The target is a DNA glycosylase from Bacillota.

Target sequence: MIRNILPPVVDEHTRVLIVGSMPGVQSLEKQQYYGHPRNHFWRIIGSITNHAVPESYEERLQLVRQHGIGLWDVIQSCERIGSLDSKIKNEIPNDFIELFTRFPQIEAVFFNGTKAYDVFQKKIGFELLTGREYYKMPSTSPVPGRNIKTFEQKVEIWRMLEKYI

Starting minibinder: QRRRKTPAERYEQRAKRLAGLILLLRRGRVKSERLAEDVQEMFRQDVRQGLRAVRQSAERPGENRRRLARLRRQFRRAVRAFRRRLAAQ

Backbone model:
């Protein structure tokens, strides 16, 4: 069993929540969201916010908080060999009902990849998001898959964040 | 910067959230009394904000209050149904 040890990055200013499936091995080892050096996430955030990507993880967290961007994952614990979303089994979800009770000002959810979207739908339900907007986004992970998008193509799709920041 | 919502838009947002919480209970997405307590707290928050938005808007205040009253009745029924299901387990 693998447990997600990363706490949610949210506060009273968070307007949009970016929700991944489960951190990869390097992210868990570093205790950092999107910690794999080839994950496009931080470069995408830098492009959308028009900021150079800070080297310090703490400064990266400050950047997303400044823009009302929150971070979490749908899966609290699961079984997985390696870092691949396709190898995830027996998912236990995080408590999004409690999160939205505490942070009702969050008005949108951006699912980072299909696995996060599907597990949220199955285990939690999109009923919780009625009155909020939600989007299934191309994964920022470096792992090859069907219909691989370039960094530039991903940035263009992820620009939807601008509506909320 | 984000565009600020009007009172009418805030009302509609809150009314939609209330409907979603009712569906959450009806569709069996809430699995424990602890989660139901959180859903009830969210519902109370959204009712309060919806009523505030009605007071701040010139648009259809009677109709909007009646819709909120209907949603509150539906929610109470959904909570009772949830509790009956929980007690039967």
């Amino acid at each position: 069993m693998i447990r997600n040890i990363l706490p949610p990055v949210v506060d009273e200013h968070t307007r949009v929540l970016i929700v991944g499936s489960m951190p990869g091995v390097q992210s868990l080892e570093k205790q950092q969201y999107y910690g794999h050096p080839r994950n496009h996430f931080w470069r995408i955030i830098g492009s959308i916010t028009n900021h150079a990507v800070p080297e310090s993880y703490e400064e990266r967290l400050q950047l997303v908080r400044q823009h009302g961007i929150g971070l979490w994952d749908v899966i609290q614990s699961c079984e997985r060999i390696g870092s691949l979303d396709s190898k995830i089994k027996n998912e236990i979800p995080n408590d999004f009902i409690e999160l939205f009770t505490r942070f009702p000002q969050i008005e949108a959810v951006f699912f980072n990849g299909t696995k996060a979207y599907d597990v949220f739908q199955k285990k939690i339900g999109f009923e919780l998001l009625t009155g909020r907007e939600y989007y299934k986004m191309p994964s920022t992970s470096p792992v090859p898959g069907r219909n691989i998008k370039t960094f530039e193509q991903k940035v263009e799709i992820w620009r939807m964040l601008e509506k909320y920041i | 910067q984000r565009r600020r919502k009007t009172p009418a838009e805030r009302y509609e947002q809150r009314a939609k959230r209330l409907a979603g919480l009712i569906l959450l209970l009806r569709r069996g997405r809430v699995k424990s009394e602890r989660l139901a307590e959180d859903v009830q707290e969210m519902f109370r928050q959204d009712v309060r904000q919806g009523l505030r938005a009605v007071r701040q808007s010139a648009e259809r205040p009677g109709e909007n209050r009646r819709r909120l009253a209907r949603l509150r009745r539906q929610f109470r029924r959904a909570v009772r149904a949830f509790r009956r299901r929980l007690a039967a387990q």

Every structure and outcome below is a model's prediction, not something measured in an experiment.

The first mutant is R17A, in the binder's helix 1. Arg17 hydrogen-bonds to the backbone of target Pro104 and rests against Gly131 and Arg132, despite the latter's like charge. For this binder, R17A is predicted to hinder binding severely. The mutant cannot be placed reliably on the target, probably because a methyl group replaces neither the hydrogen bond nor the packing.

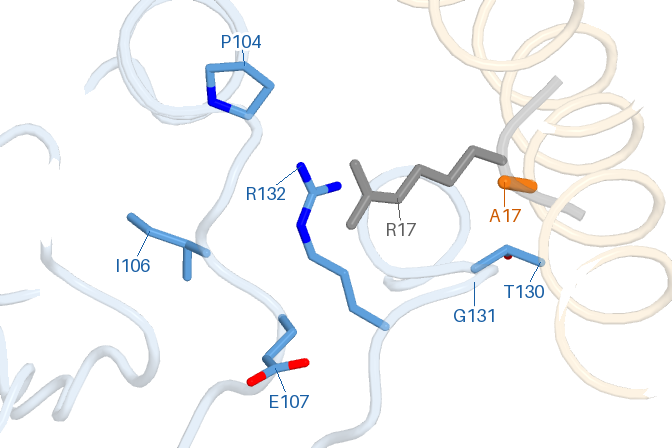
R17A, with the old side chain in gray, the new one in orange, and target residues including Pro104, Gly131 and Arg132 in blue. Each close-up shows one of several predicted models, with close polar atoms joined by dashes; only those that persist from model to model count as bonds in the text.

L24F changes a helix 1 leucine that sits against target Glu127 and Leu128. Placed in the incumbent, still the starting design, it shifts predicted binding very unfavorably. No dependable binding mode emerges, which suggests that a rigid ring fits poorly in the space leucine fills.

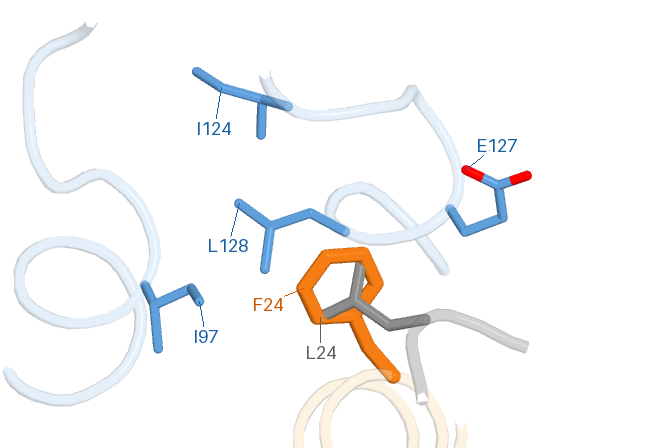
L24F beside target Ile97, Ile124, Glu127 and Leu128.

Q49E alters a helix 2 glutamine with no lasting target contact. Here the computed call is that binding is up by a wide margin, and this mutant becomes the incumbent. Glu49 makes no lasting contact either, although binder Leu35 now meets target Ile97. An added negative charge might steady this arginine-rich helix, but the contacts alone don't explain so large a gain.

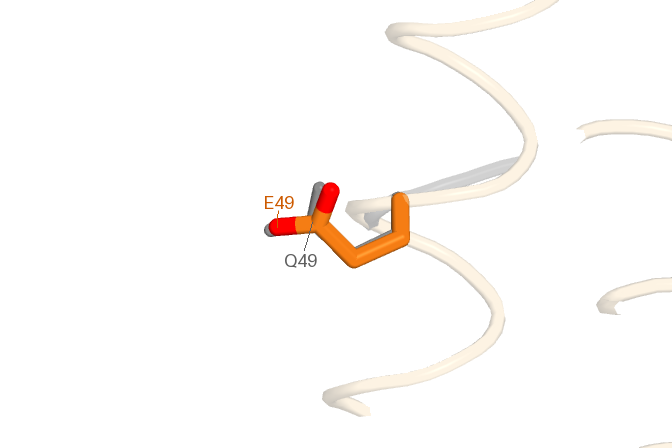
Q49E, with no target residue near enough to draw.

R17K swaps in another positive residue for the arginine that bonds to target Pro104. Compared with the incumbent, it produces much looser modelled binding. Lys17 still lies against target Gly131 and Arg132 but lacks the Pro104 bond. Binder Gln13 gains a bond to the target's Gly131 backbone, while binder Leu35 leaves target Ile97. Lysine seems to keep the repulsion from Arg132 without the bond that makes it worthwhile.

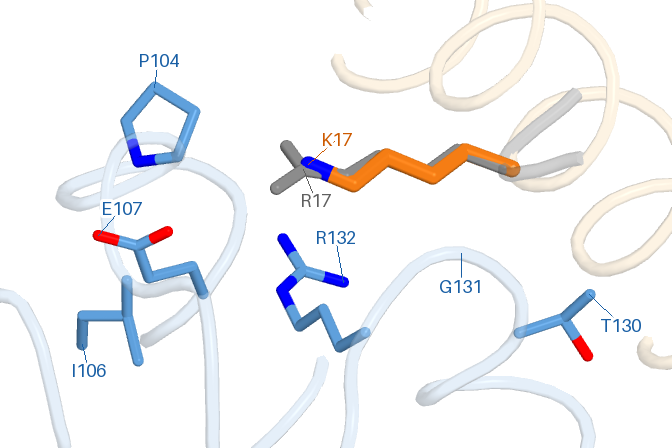
R17K near target Pro104, Gly131 and Arg132.

K16V replaces a helix 1 lysine that only grazes target Thr130 and Gly131. For this variant, the predicted strength of binding shrinks sharply. Val16 settles against Thr130, and binder Arg29 leans onto target Glu127 while losing its bond to the Lys122 backbone. Valine's branched side chain is unfavorable in helices and may disturb how this one sits.

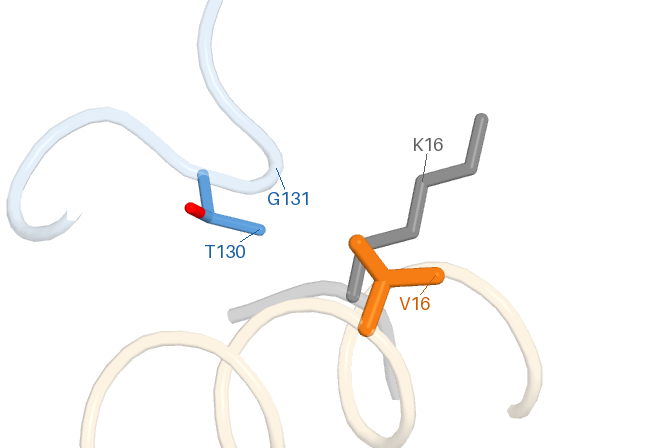
K16V alongside target Thr130 and Gly131.

L24R puts a charge where binder Leu24 meets target Glu127 and Leu128. The substitution is expected to hinder binding greatly. Pairing with Glu127 looks plausible on paper, but the model finds no convincing complex. Taken with L24F, this suggests the site needs a hydrophobic side chain of leucine's size and shape.

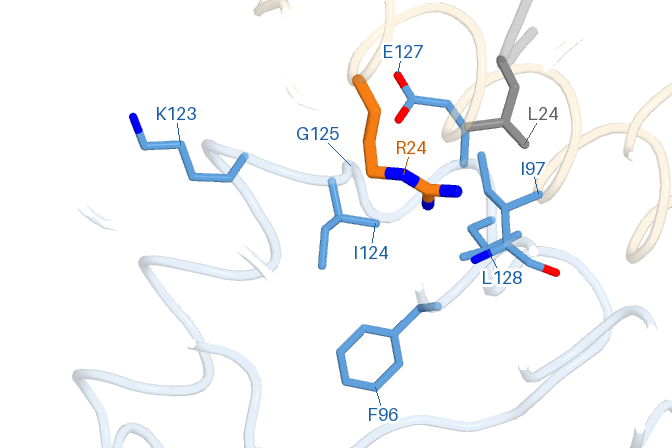
L24R overlaid on the earlier design's pose, near target Ile97, Glu127 and Leu128.

R17H puts a short ring in place of the arginine spanning target Pro104, Gly131 and Arg132. In the incumbent, it shifts computed binding far in the unfavorable direction. His17 touches target Thr130 and hydrogen-bonds to Arg132 and the Leu128 backbone, and binder Gln13 again bonds to target Gly131. These additions apparently cannot replace the Pro104 bond, which alanine and lysine also give up.

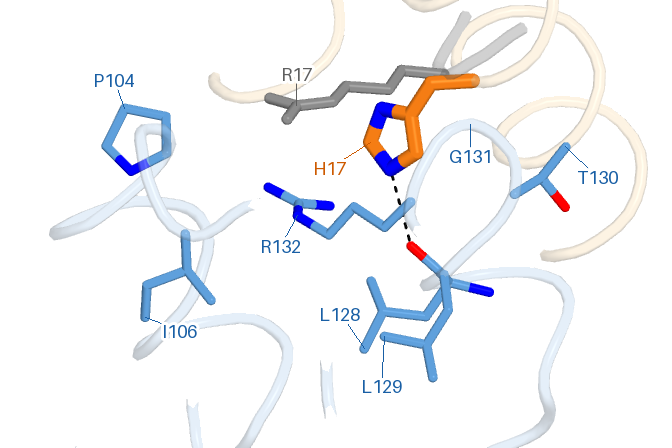
R17H among target Pro104, Leu128, Thr130 and Arg132.

L35P changes the helix 2 leucine that rests on target Ile97. The prediction is that binding is down, and steeply. The binder has no well-defined placement, likely because proline lacks the backbone NH needed to continue the helix.

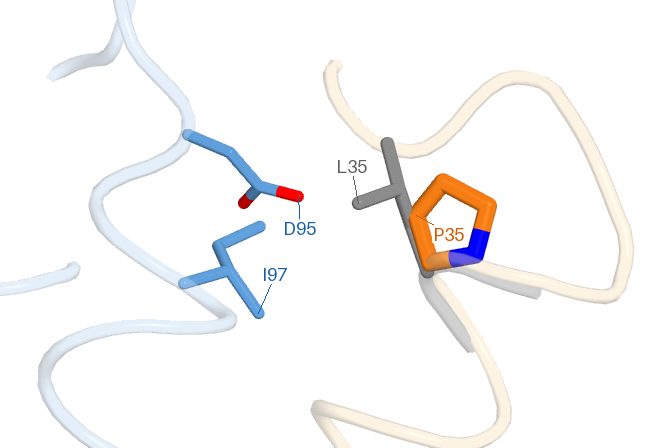
L35P superimposed on the earlier design's pose, beside target Asp95 and Ile97.

K16Y brings an aromatic ring to where binder Lys16 brushes target Thr130 and Gly131. Against the incumbent, it produces far looser predicted binding. There is no trustworthy complex to inspect. Since valine and tyrosine both fare badly, lysine's flexibility or charge may matter more than its light contact implies.

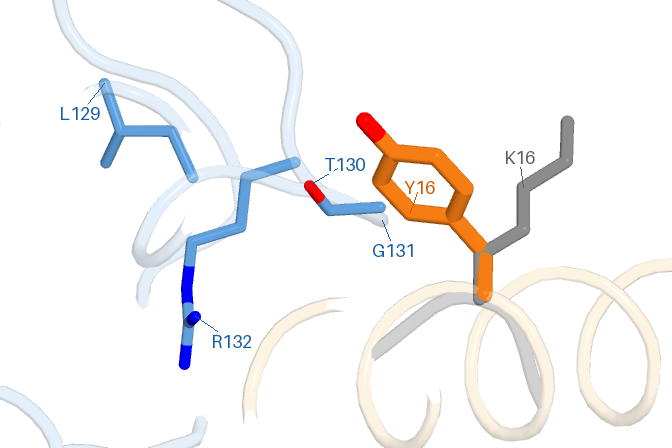
K16Y laid onto the earlier design's pose, near target Thr130 and Gly131.

L35Q makes the binder's contact with target Ile97 more polar. For this variant, the modelled strength of binding grows, so the incumbent now carries Q49E and L35Q. Gln35 keeps the Ile97 contact, binder Asp38 settles against target Thr101, and binder Arg34 loses its salt bridge to target Asp95. Glutamine may suit a partly exposed spot, with its methylenes against Ile97 and its amide in water.

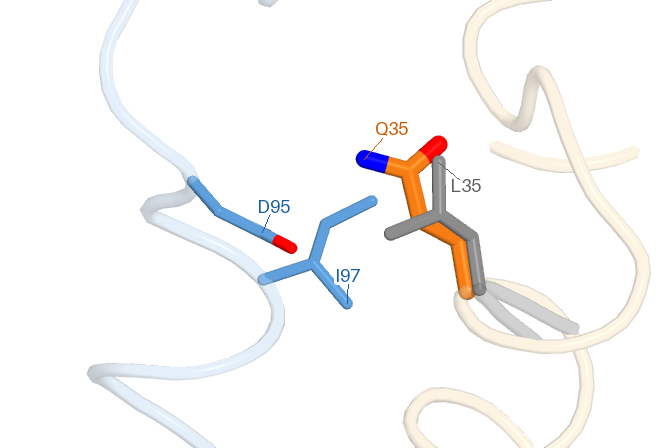
L35Q next to target Asp95 and Ile97.

E41K reverses the charge of a helix 2 glutamate lying against target Thr101. For this binder, it is predicted to be about binding-neutral, and the incumbent stays. Lys41 makes the same contact, presumably because either side chain can offer its carbon stem to an uncharged threonine.

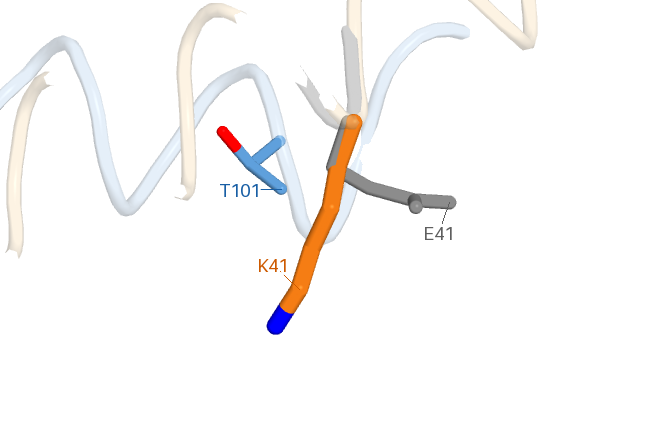
E41K beside target Thr101.

Q35W enlarges the binder residue resting on target Ile97. Placed in the incumbent, it shifts predicted binding unfavorably. Trp35 covers both Ile97 and Asp95, and binder Arg34 regains its salt bridge. However, binder Arg29 loses a bond to the target's Gln121 backbone, and binder Asp38 no longer nestles against target Thr101. The bulky ring may nudge the binder away from the seating that glutamine allows.

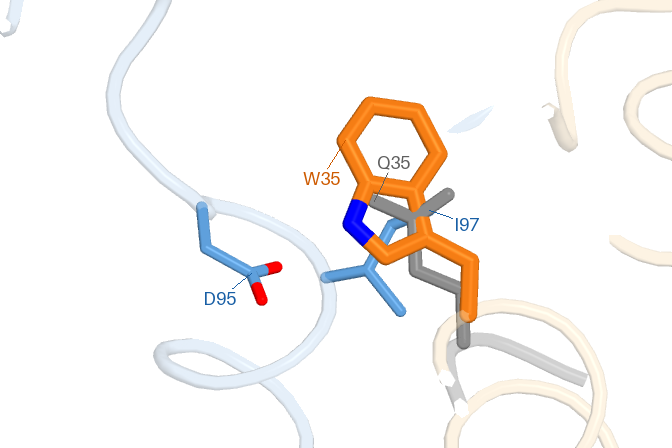
Q35W with target Asp95 and Ile97.

D38S changes a helix 2 aspartate that touches target Thr101, makes a backbone hydrogen bond to it, and sits near the like-charged Asp95. The computed call is that binding is roughly flat, so the substitution is not kept. Ser38 retains the bond but loses both the packing and the repulsion, effects that may cancel.

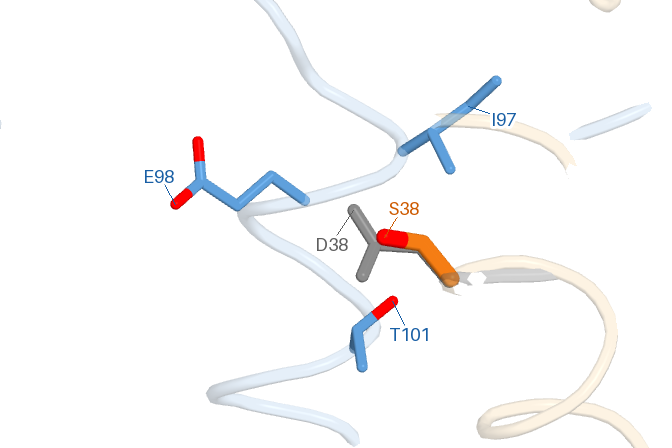
D38S near target Ile97, Glu98 and Thr101.

G20K adds a long side chain to helix 1, where glycine just skims target Glu127 and Thr130. Relative to the incumbent, it produces much looser computed binding. Lys20 contacts both residues, and helix 2 gains some packing. But binder Arg17 trades the backbone of target Pro104 for that of Thr130, and binder Arg2 and Lys5 lose their respective contacts with target Tyr164 and Glu107. Glycine probably permits a close approach that lysine blocks.

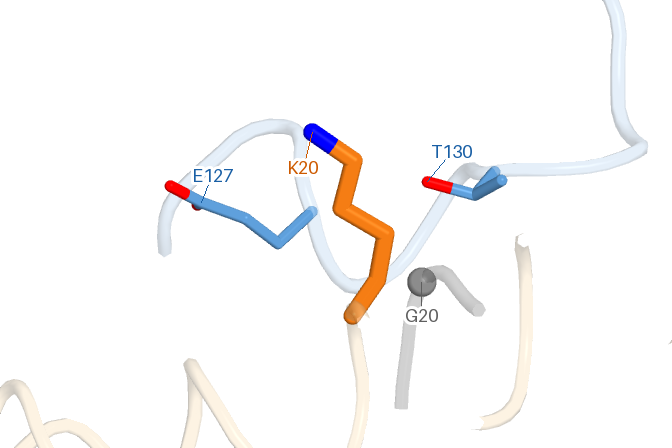
G20K beside target Glu127 and Thr130.

E41A trims the binder glutamate that lies on target Thr101. For this variant, predicted binding strength persists at about the same level, and the incumbent stands. Ala41 hardly reaches Thr101, while binder Asp38 loses both its bond to that residue and its closeness to target Asp95. As with E41K, the side chain here seems to contribute little.

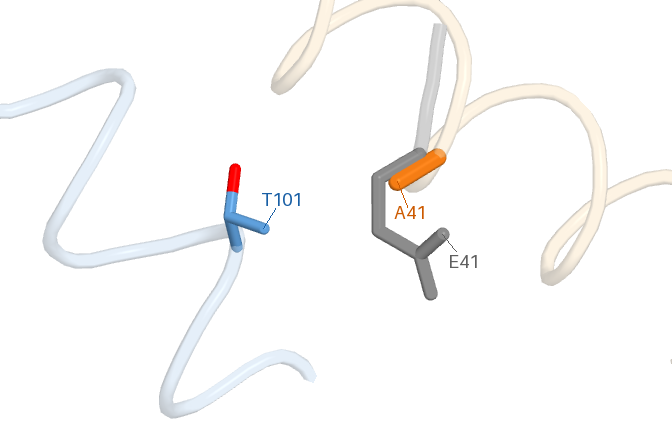
E41A next to target Thr101.

R27N shortens a helix 1 arginine that lies along target Glu127 and forms a salt bridge with it. In the model, the substitution is essentially binding-neutral, and it is not carried forward. Asn27 hydrogen-bonds to Glu127, which appears to be an adequate replacement.

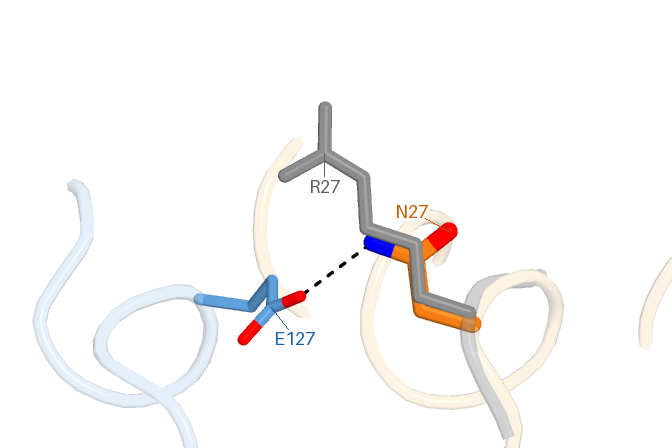
R27N with target Glu127.

Q1M changes the binder's N-terminal loop residue, which makes glancing contact with target Ile165. Placed in the incumbent, it leaves predicted binding about where it was, so Gln1 stays. Met1 only brushes target Glu162, Lys163 and Ile165, probably too lightly to matter.

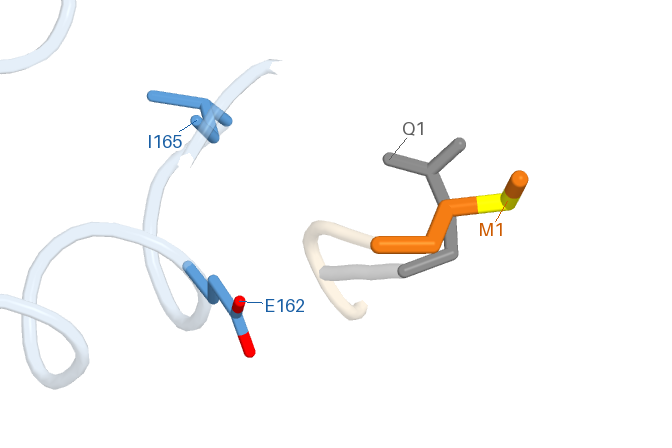
Q1M near target Glu162 and Ile165.

The best design overall carries Q49E and L35Q. It has a confidently modelled interface and is predicted to bind far better than the starting design.

Final sequence: QRRRKTPAERYEQRAKRLAGLILLLRRGRVKSERQAEDVQEMFRQDVREGLRAVRQSAERPGENRRRLARLRRQFRRAVRAFRRRLAAQ

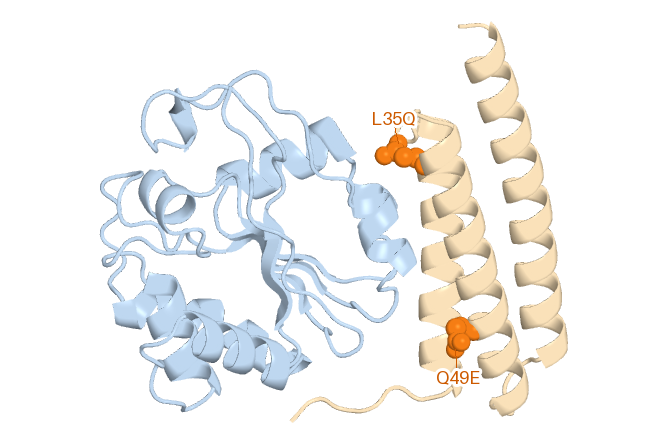
The final complex, with the target in pale blue, the binder in pale orange, and the L35Q and Q49E side chains as orange spheres.

For this target, the predictions favor leaving the contact face of binder helix 1 largely intact. That means arginine at 17 to reach the target's Pro104 backbone, leucine at 24 against target Ile97, Glu127 and Leu128, glycine at 20 and lysine at 16. The last two show that a light contact does not make a position safe to change. In the following loop, binder Arg29 bonds to the target backbone at Gln121 and Lys122 and pairs with Glu127, although no mutant tests it directly.

Binder helix 2 covers target Ile97 and Thr101, partly through the untested Val39 and Met42. Here the predictions prefer glutamine at 35 and, away from direct contact, glutamate at 49. Binder positions 1, 27, 38 and 41 tolerate the substitutions tried, without clear benefit. The changes to avoid are shorter side chains at 17, valine or tyrosine at 16, lysine at 20, phenylalanine or arginine at 24, and proline or tryptophan at 35. Several of these add contacts yet weaken predicted binding, so check whether a new contact costs an existing hydrogen bond to the target's backbone.